# Fitting a minibinder to a PAS domain

A phenylalanine sits in a loop just past a short helix, with oily side chains from that helix and a neighboring sheet around it. This is the site on our target, a PAS domain-containing protein from Eubacteriales.

Target sequence: MNDRLFCQIIDFFPYPIAIFTPQYNITLVNRAFETEIRRYALDPGNEAIRILLYKITDMQLATGVTRVFAGDTFFLEDLKNPFAMFSGITKQSATQPDRFHKAVIFPLSADNKRITHGVIVFMP

Starting minibinder, 94 residues: SKEEFAARQFPGNDMVDQLLRNLLIILMNEFDGGVEEIINRAADPRVEPGADDEDDDEQDDNPLRRFIRAVVRMARRMGLVFYFEDGELIVERR

Predicted complex (target, then binder):
């Protein structure tokens, strides 16, 4: 995952991208993701960002982040407040207008044997 | 399997290959076409990058088209070439 080219590619993508493990730790994000979470008046600092499954209210989003590790890809639409699932984002921040209403969740394998990472891409 | 075959062809960049294939699939699903042409044009050594500056001067500025061009140009400088053949994305290391 620490390939320099990999990081450069996601930083070129204009919309937020986050990469997560089966334990729901965020291991890598792009600059668009960093920019978006700063809108929620949060300081990510050096605290690890996690996906908090209990905060996901949208059934399709919950299905996507859990079943991606079975190898499926999910195209999600009509999302409301999808960033609320990340640790450190509070309900007070949820009054911000949503900018991203679509997402795609797809799997990655570091070893070509099992799915080791999920990727979520947010789109307007 | 095709996944095992592809991994054997690009062993040093397997995660990058998976990332690019998925991002390009997303772009193909979100646009009314043109992604394949952009990639193939950027892969053609006879096409200068400046020839596409007209898209930057238009009022219809599409940041995803800029992404495709930037990634293909960057990868080519690093010895990685992308193109479409018969609707499939081909990735070659030079």
């Amino acid at each position: 995952m620490n390939d320099r080219l990999f990081c450069q590619i996601i930083d070129f993508f204009p919309y937020p991208i986050a990469i997560f493990t089966p334990q729901y730790n965020i291991t890598l994000v792009n600059r668009a993701f960093e920019t978006e979470i700063r809108r929620y008046a949060l300081d990510p600092g050096n605290e690890a960002i996690r996906i908090l499954l209990y905060k996901i209210t949208d059934m399709q989003l919950a299905t996507g982040v859990t079943r991606v590790f079975a190898g499926d890809t999910f195209f999600l639409e009509d999302l409301k407040n999808p960033f609320a699932m990340f640790s450190g984002i509070t309900k007070q921040s949820a009054t911000q207008p949503d900018r991203f209403h679509k997402a795609v969740i797809f799997p990655l394998s570091a070893d070509n044997k099992r799915i080791t990472h999920g990727v979520i891409v947010f789109m307007p | 399997s095709k996944e095992e075959f592809a991994a054997r062809q690009f062993p040093g960049n397997d995660m990058v290959d998976q990332l690019l294939r998925n991002l390009l699939i997303i772009l193909m699903n979100e646009f009314d076409g043109g992604v394949e042409e952009i990639i193939n044009r950027a892969a053609d050594p006879r096409v200068e990058p400046g020839a596409d500056d007209e898209d930057d001067d238009e009022q219809d500025d599409n940041p995803l088209r800029r992404f495709i061009r930037a990634v293909v140009r960057m990868a080519r400088r690093m010895g990685l070439v992308f193109y479409f053949e018969d609707g499939e994305l081909i990735v070659e290391r030079r």

That phenylalanine is target F13, and the binder meets it with helices 2 and 4. All structures and binding effects here come from computation, not experiment. Each round mutates the template, meaning the best binder so far.

## Round 1: G34→L + M78→R

Q: G34 in helix 3 has no steady target contact, while M78 in helix 4 rests on target L5. What do leucine and arginine do?

A: Computed binding goes up, and both mutations enter the template. The pose shifts, R78 only grazes target L5, and binder F10 reaches target I115. L34 finds no partner, and neither mutation can take sole credit.

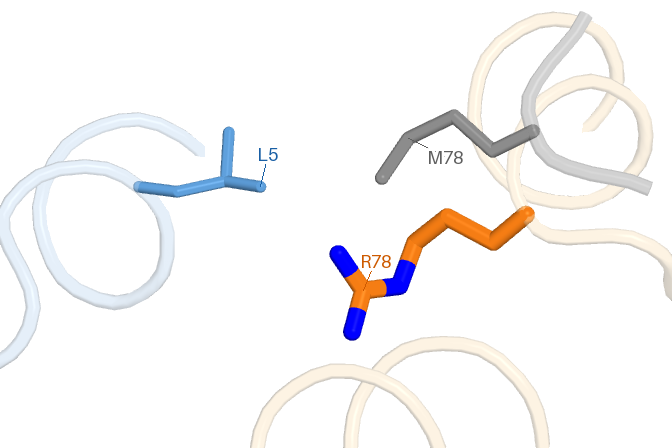
M78→R beside target L5, with the old binder laid onto the new pose (old side chain gray, new orange, target blue). Here and below, any dashes link polar atoms that lie close in one sampled model; the description keeps to bonds found in a majority of the models.

## Round 2: N13→P + L20→A

Q: Loop residue N13 hydrogen-bonds through its backbone to target N112, and L20 in helix 2 touches target I9. How do proline and alanine fare?

A: The pair scores below the template. Binder G12 takes over the hydrogen bond, but A20 cannot reach target I9, a plausible cost.

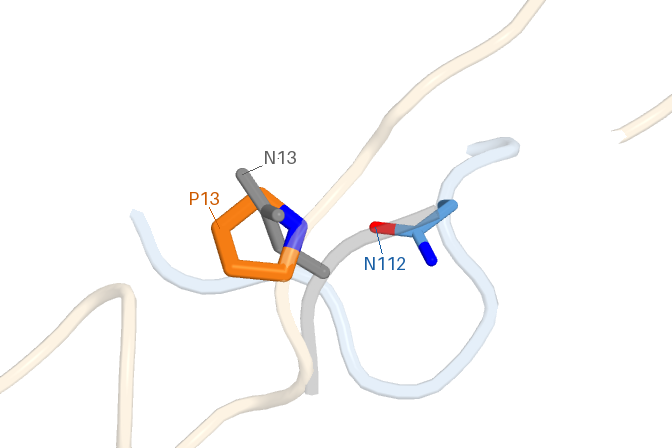
N13→P beside target N112.

## Round 3: L20→A + N29→A

Q: Along helix 2, L20 meets target I9 and N29 meets target F75. What if both become alanine?

A: This is predicted to impair binding. The pose moves and each alanine only brushes its partner. Both designs containing A20 lose, suggesting that this position needs more reach.

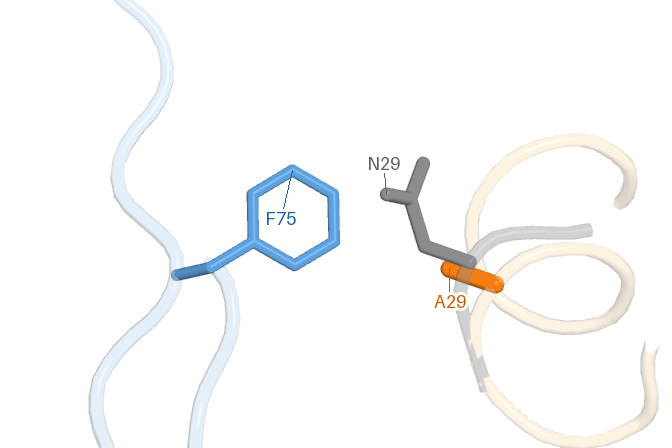
N29→A beside target F75.

## Round 4: E3→R + L64→M

Q: E3 in helix 1 makes no lasting contact, and L64 in helix 4 skims target P14. What happens with arginine and methionine?

A: The combination is computed to be favorable and is carried forward. M64 lies against target F13, P14 and Y15, while R3 stays unengaged. Either fuller loop coverage or the charge reversal could be responsible.

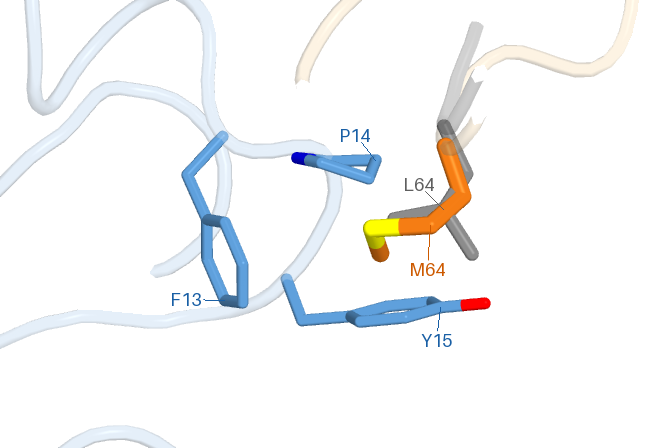
L64→M with target F13, P14 and Y15.

## Round 5: L20→D + R78→E

Q: L20 touches target I9, and R78 now leans on target L5. How do two acids fare here?

A: Computed binding goes down sharply, and no reliable pose emerges. Negative charges probably pay heavily for shedding water beside this hydrophobic target helix.

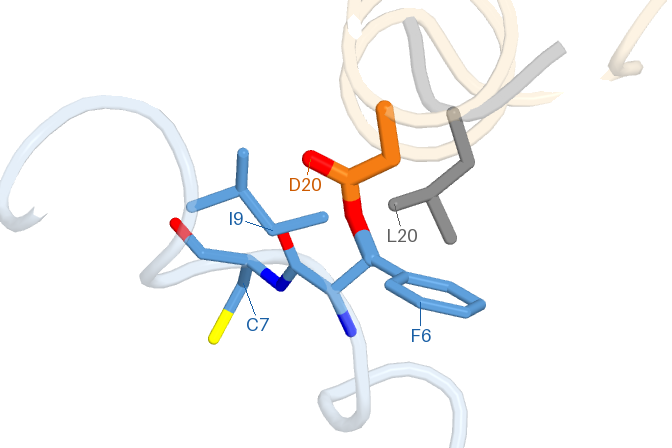
L20→D with target F6, C7 and I9.

## Round 6: A6→N + L19→I

Q: A6 in helix 1 has no steady partner, while L19 in helix 2 nestles among target F6, I9 and I10. What do asparagine and isoleucine change?

A: The design scores below the template. Binder I19 keeps those partners and adds target F106, so the contacts don't explain the loss. Both new residues favor helices less than the old ones, which may matter.

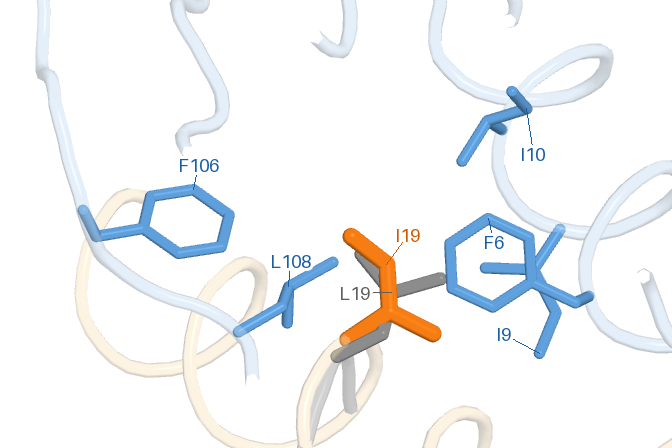
L19→I with target F6, I9, I10, F106 and L108.

## Round 7: Q9→L + N29→S

Q: Q9 in helix 1 lacks a stable contact, and N29 lies against target F75. How about leucine and serine?

A: They are predicted to improve binding, and both join the template. S29 still meets target F75, and L9 remains unengaged. Binder L23 gains target F13 and binder I26 gains target V121, so helix 2 may sit better, though some contacts fade elsewhere.

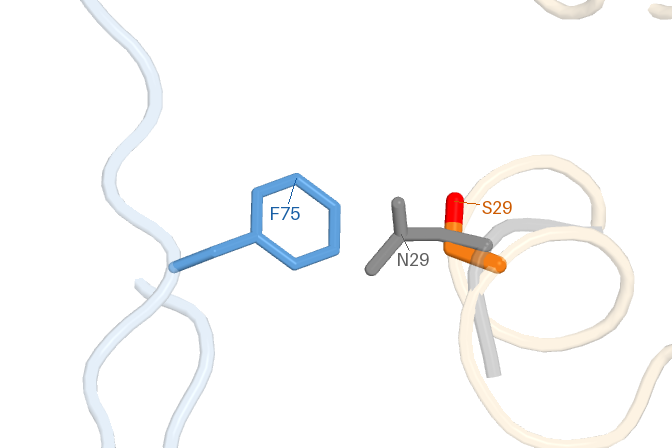
N29→S beside target F75.

## Round 8: N13→L + L19→Q

Q: N13 now just brushes target N112, while L19 contacts target F6, I9 and I10. What follows from leucine in the loop and glutamine in the helix?

A: The result is computed to be strongly unfavorable. No dependable pose is found. A likely cause is the polar amide of Q19 among oily side chains, although L13 may contribute.

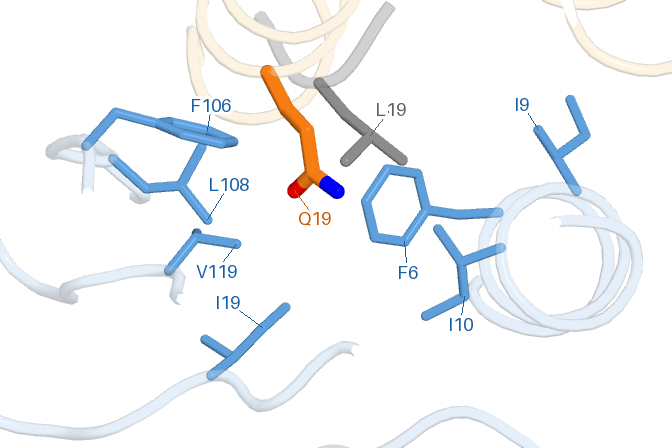
L19→Q with target residues including F6, I9, I10 and F106.

## Round 9: R3→E + L27→Q

Q: R3 has no steady contact, and L27 in helix 2 grazes target F13. What if glutamate returns and L27 becomes glutamine?

A: Computed binding goes down. Q27 meets target F13 and P14, but the pose shifts and helix 2 gives up contacts with target L5, F6 and I9. That rearrangement or the restored negative charge could explain it.

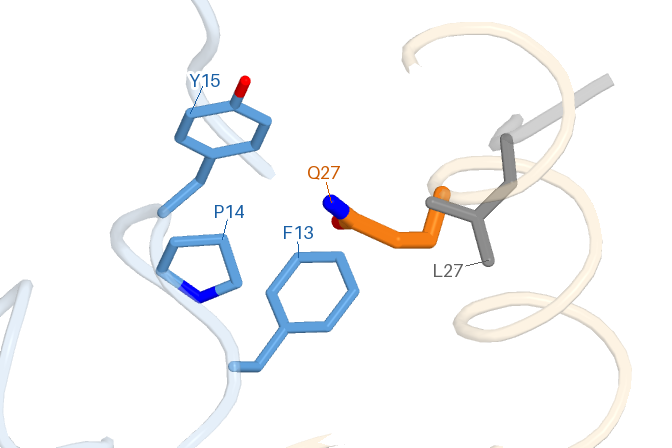
L27→Q with target F13, P14 and Y15.

## Round 10: M15→Q + F67→T

Q: M15 in helix 2 spans target M1, F6, L108, S109 and A110. F67 in helix 4 covers target I9, F12 and F13. How do polar replacements compare?

A: They score far below the template. In a shifted pose, Q15 hydrogen-bonds to target T116 and the backbone of target S109, while T67 touches target F12 and P14. The new bonds apparently cannot repay the lost hydrophobic packing.

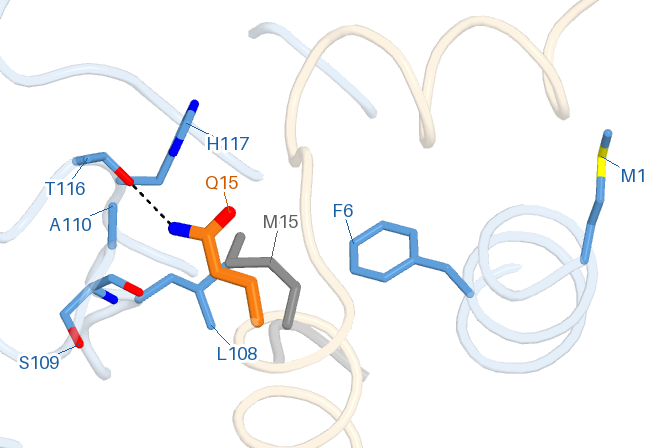
M15→Q with target residues including F6, L108, S109 and T116.

## Round 11: R46→S + M64→L

Q: Loop residue R46 has no regular partner, and M64 covers target F13, P14 and Y15. What comes of serine plus a return to leucine?

A: Computed binding goes up, making this the template. L64 holds target P14 and Y15, and binder L27 settles on target F13. S46 makes no steady contact, so the cause is unclear, but methionine at 64 looks dispensable.

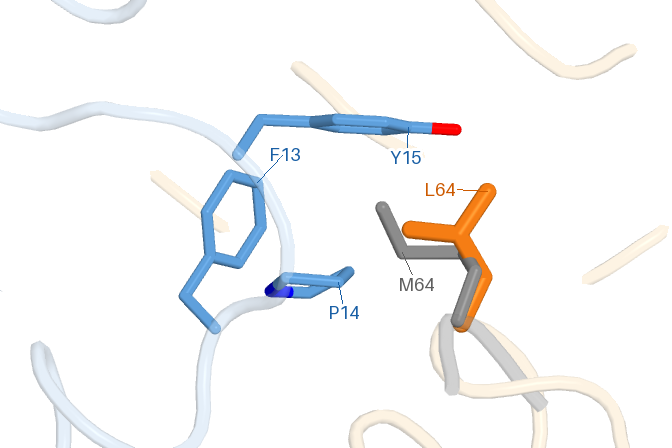
M64→L with target F13, P14 and Y15.

## Round 12: L23→Y + F67→I

Q: L23 in helix 2 touches target F13, and F67 touches target I9, F12 and F13. What if one gains a ring as the other loses one?

A: The exchange is predicted to impair binding severely. Y23 contacts target I9, F13 and I17 and hydrogen-bonds to the backbone of the first. I67 loses target I9 and F12, and binder P63 and L64 leave target P14. Helix 4 seems less well seated.

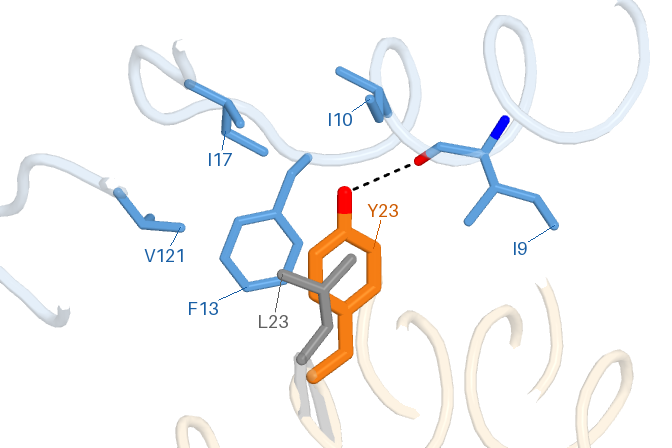
L23→Y with target I9, I10, F13, I17 and V121.

## Round 13: S29→F + P63→I

Q: S29 sits on target F75, and P63 in helix 4 sits on target P14. What do bigger hydrophobic side chains do?

A: They are computed to be highly unfavorable. Both keep their partners, but binder L64 loses target Y15 and binder R66 loses target F12. Added bulk, or losing proline's backbone constraint, may disturb the fit.

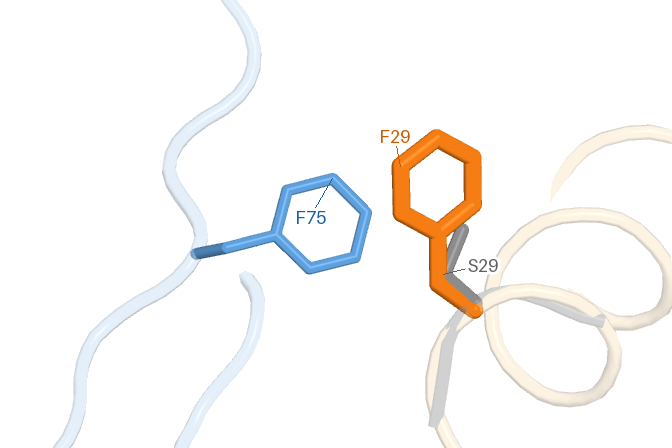
S29→F beside target F75.

## Round 14: L19→W + P63→V

Q: L19 meets target F6, I9 and I10, and P63 meets target P14. How do tryptophan and valine fare?

A: Computed binding goes down steeply. W19 extends to target I17, I19, F106, L108 and V119, but loses target I9 as the pose shifts. Its large ring may displace the binder, though the proline is also gone again.

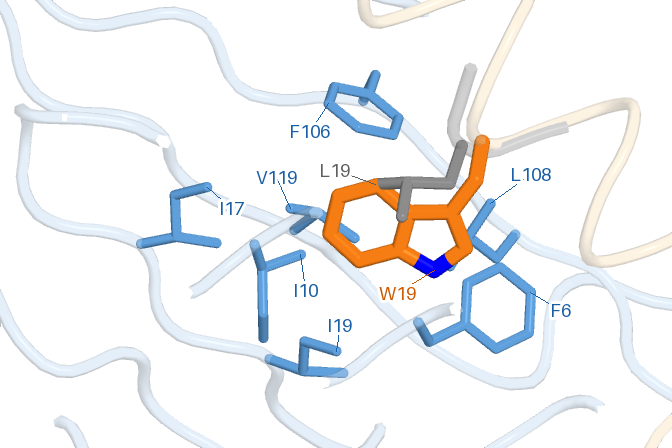
L19→W with target residues including F6, I10, F106 and V119.

## Round 15: M15→A + N22→I

Q: M15 bridges the target's N-terminal region and its L108–A110 stretch, while N22 in helix 2 rests on target F106. What about alanine and isoleucine?

A: This design scores far below the template. I22 keeps target F106, but A15 retains only target L108. The binder moves and its L19 loses target I9 and I10, suggesting that methionine helps anchor the helix.

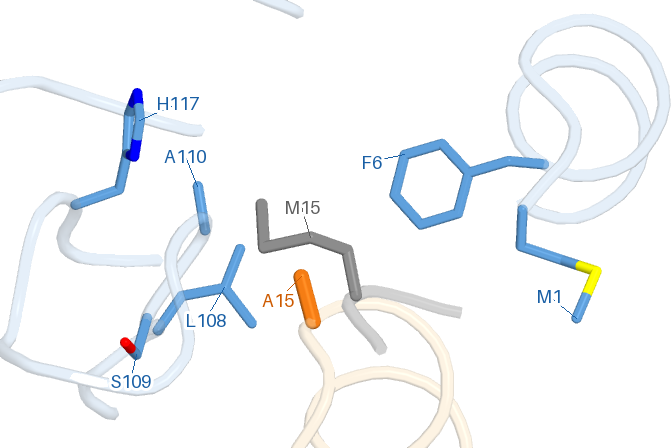
M15→A with target M1, F6, L108, S109, A110 and H117.

## Round 16: N13→L + E30→S

Q: N13 skims target N112. E30 in helix 2 forms a salt bridge with target K102 and touches target M123. What do leucine and serine bring?

A: They are predicted to impair binding greatly. S30 loses the salt bridge and hardly reaches target M123, a likely cause. L13 still skims its neighbor, but it also appears in round 8's loss and cannot be cleared.

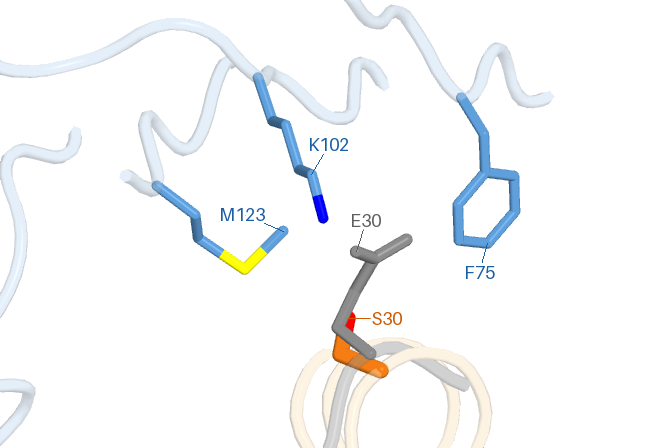
E30→S with target F75, K102 and M123.

## Round 17: I26→L + L27→A

Q: I26 in helix 2 lies across target V104, F106, V121 and M123 on the sheet, and L27 touches target F13. What if one is reshaped and the other shortened?

A: The change is computed to be very unfavorable. L26 trades target F106 for F13, which A27 now scarcely reaches. Binder S29 also leaves target F75, so the fit against the sheet probably suffers.

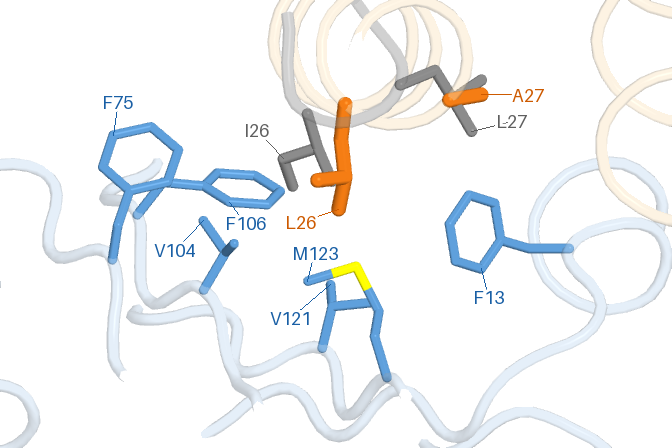
I26→L + L27→A with target F13, F75, V104, F106, V121 and M123.

## Round 18: Q18→A + L19→K

Q: Q18 in helix 2 touches target L108 and S109, hydrogen-bonding to the latter's backbone. L19 contacts target F6, I9 and I10. How do alanine and lysine compare?

A: Computed binding goes far down, leaving no trustworthy pose. Alanine cannot make that side-chain hydrogen bond, and lysine presumably brings a charge into a hydrophobic patch.

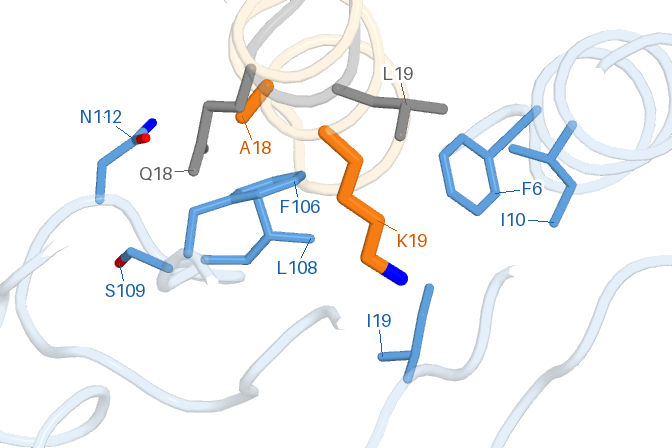
Q18→A + L19→K with target residues including F6, I10, L108 and S109.

## Round 19: L20→R + S29→E

Q: L20 rests on target I9 and S29 on target F75. What happens when both become charged?

A: The pair scores far below the template. R20 lies along target F6 and I9 and hydrogen-bonds to the former's backbone, while E29 loses target F75. Charges seem poorly matched to these nonpolar partners.

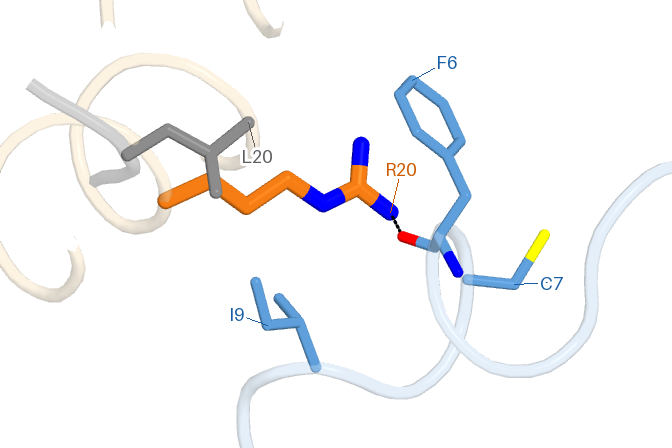
L20→R with target F6, C7 and I9.

## The final design: E3→R + Q9→L + N29→S + G34→L + R46→S + M78→R

The best design is the template from round 11. It scores far above the start, and its interface is predicted with confidence.

Final sequence: SKREFAARLFPGNDMVDQLLRNLLIILMSEFDGLVEEIINRAADPSVEPGADDEDDDEQDDNPLRRFIRAVVRMARRRGLVFYFEDGELIVERR

Of its mutated residues, only S29 contacts the target steadily, so direct contacts explain little of the gain.

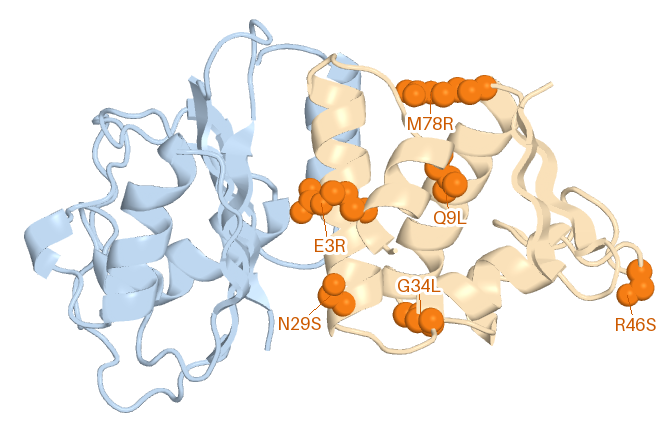
The final complex, with the target pale blue, the binder pale orange and side chains that differ from the start as orange spheres.

## What this target wants

The predictions favor a closely fitted hydrophobic face on binder helix 2, though paired mutations make each position's preference an inference. A long, nonpolar M15 spans target F6 and L108. Leucines at 19 and 20 cover the target helix, leucines at 23 and 27 meet target F13, and the branched I26 fits the sheet. On binder helix 4, P63 and L64 meet the target's P14 loop, while aromatic F67 covers target I9, F12 and F13.

At the edges, the predictions favor keeping binder Q18 for the backbone of target S109, binder E30 for target K102, and a small serine at 29 beside target F75.

They disfavor polar or charged residues at binder positions 19 and 20, shorter side chains at 15, 20 or 67, large rings at 19, 23 or 29, and replacing P63. Extra contacts alone do not raise computed binding here, and the favored designs keep this hydrophobic face intact.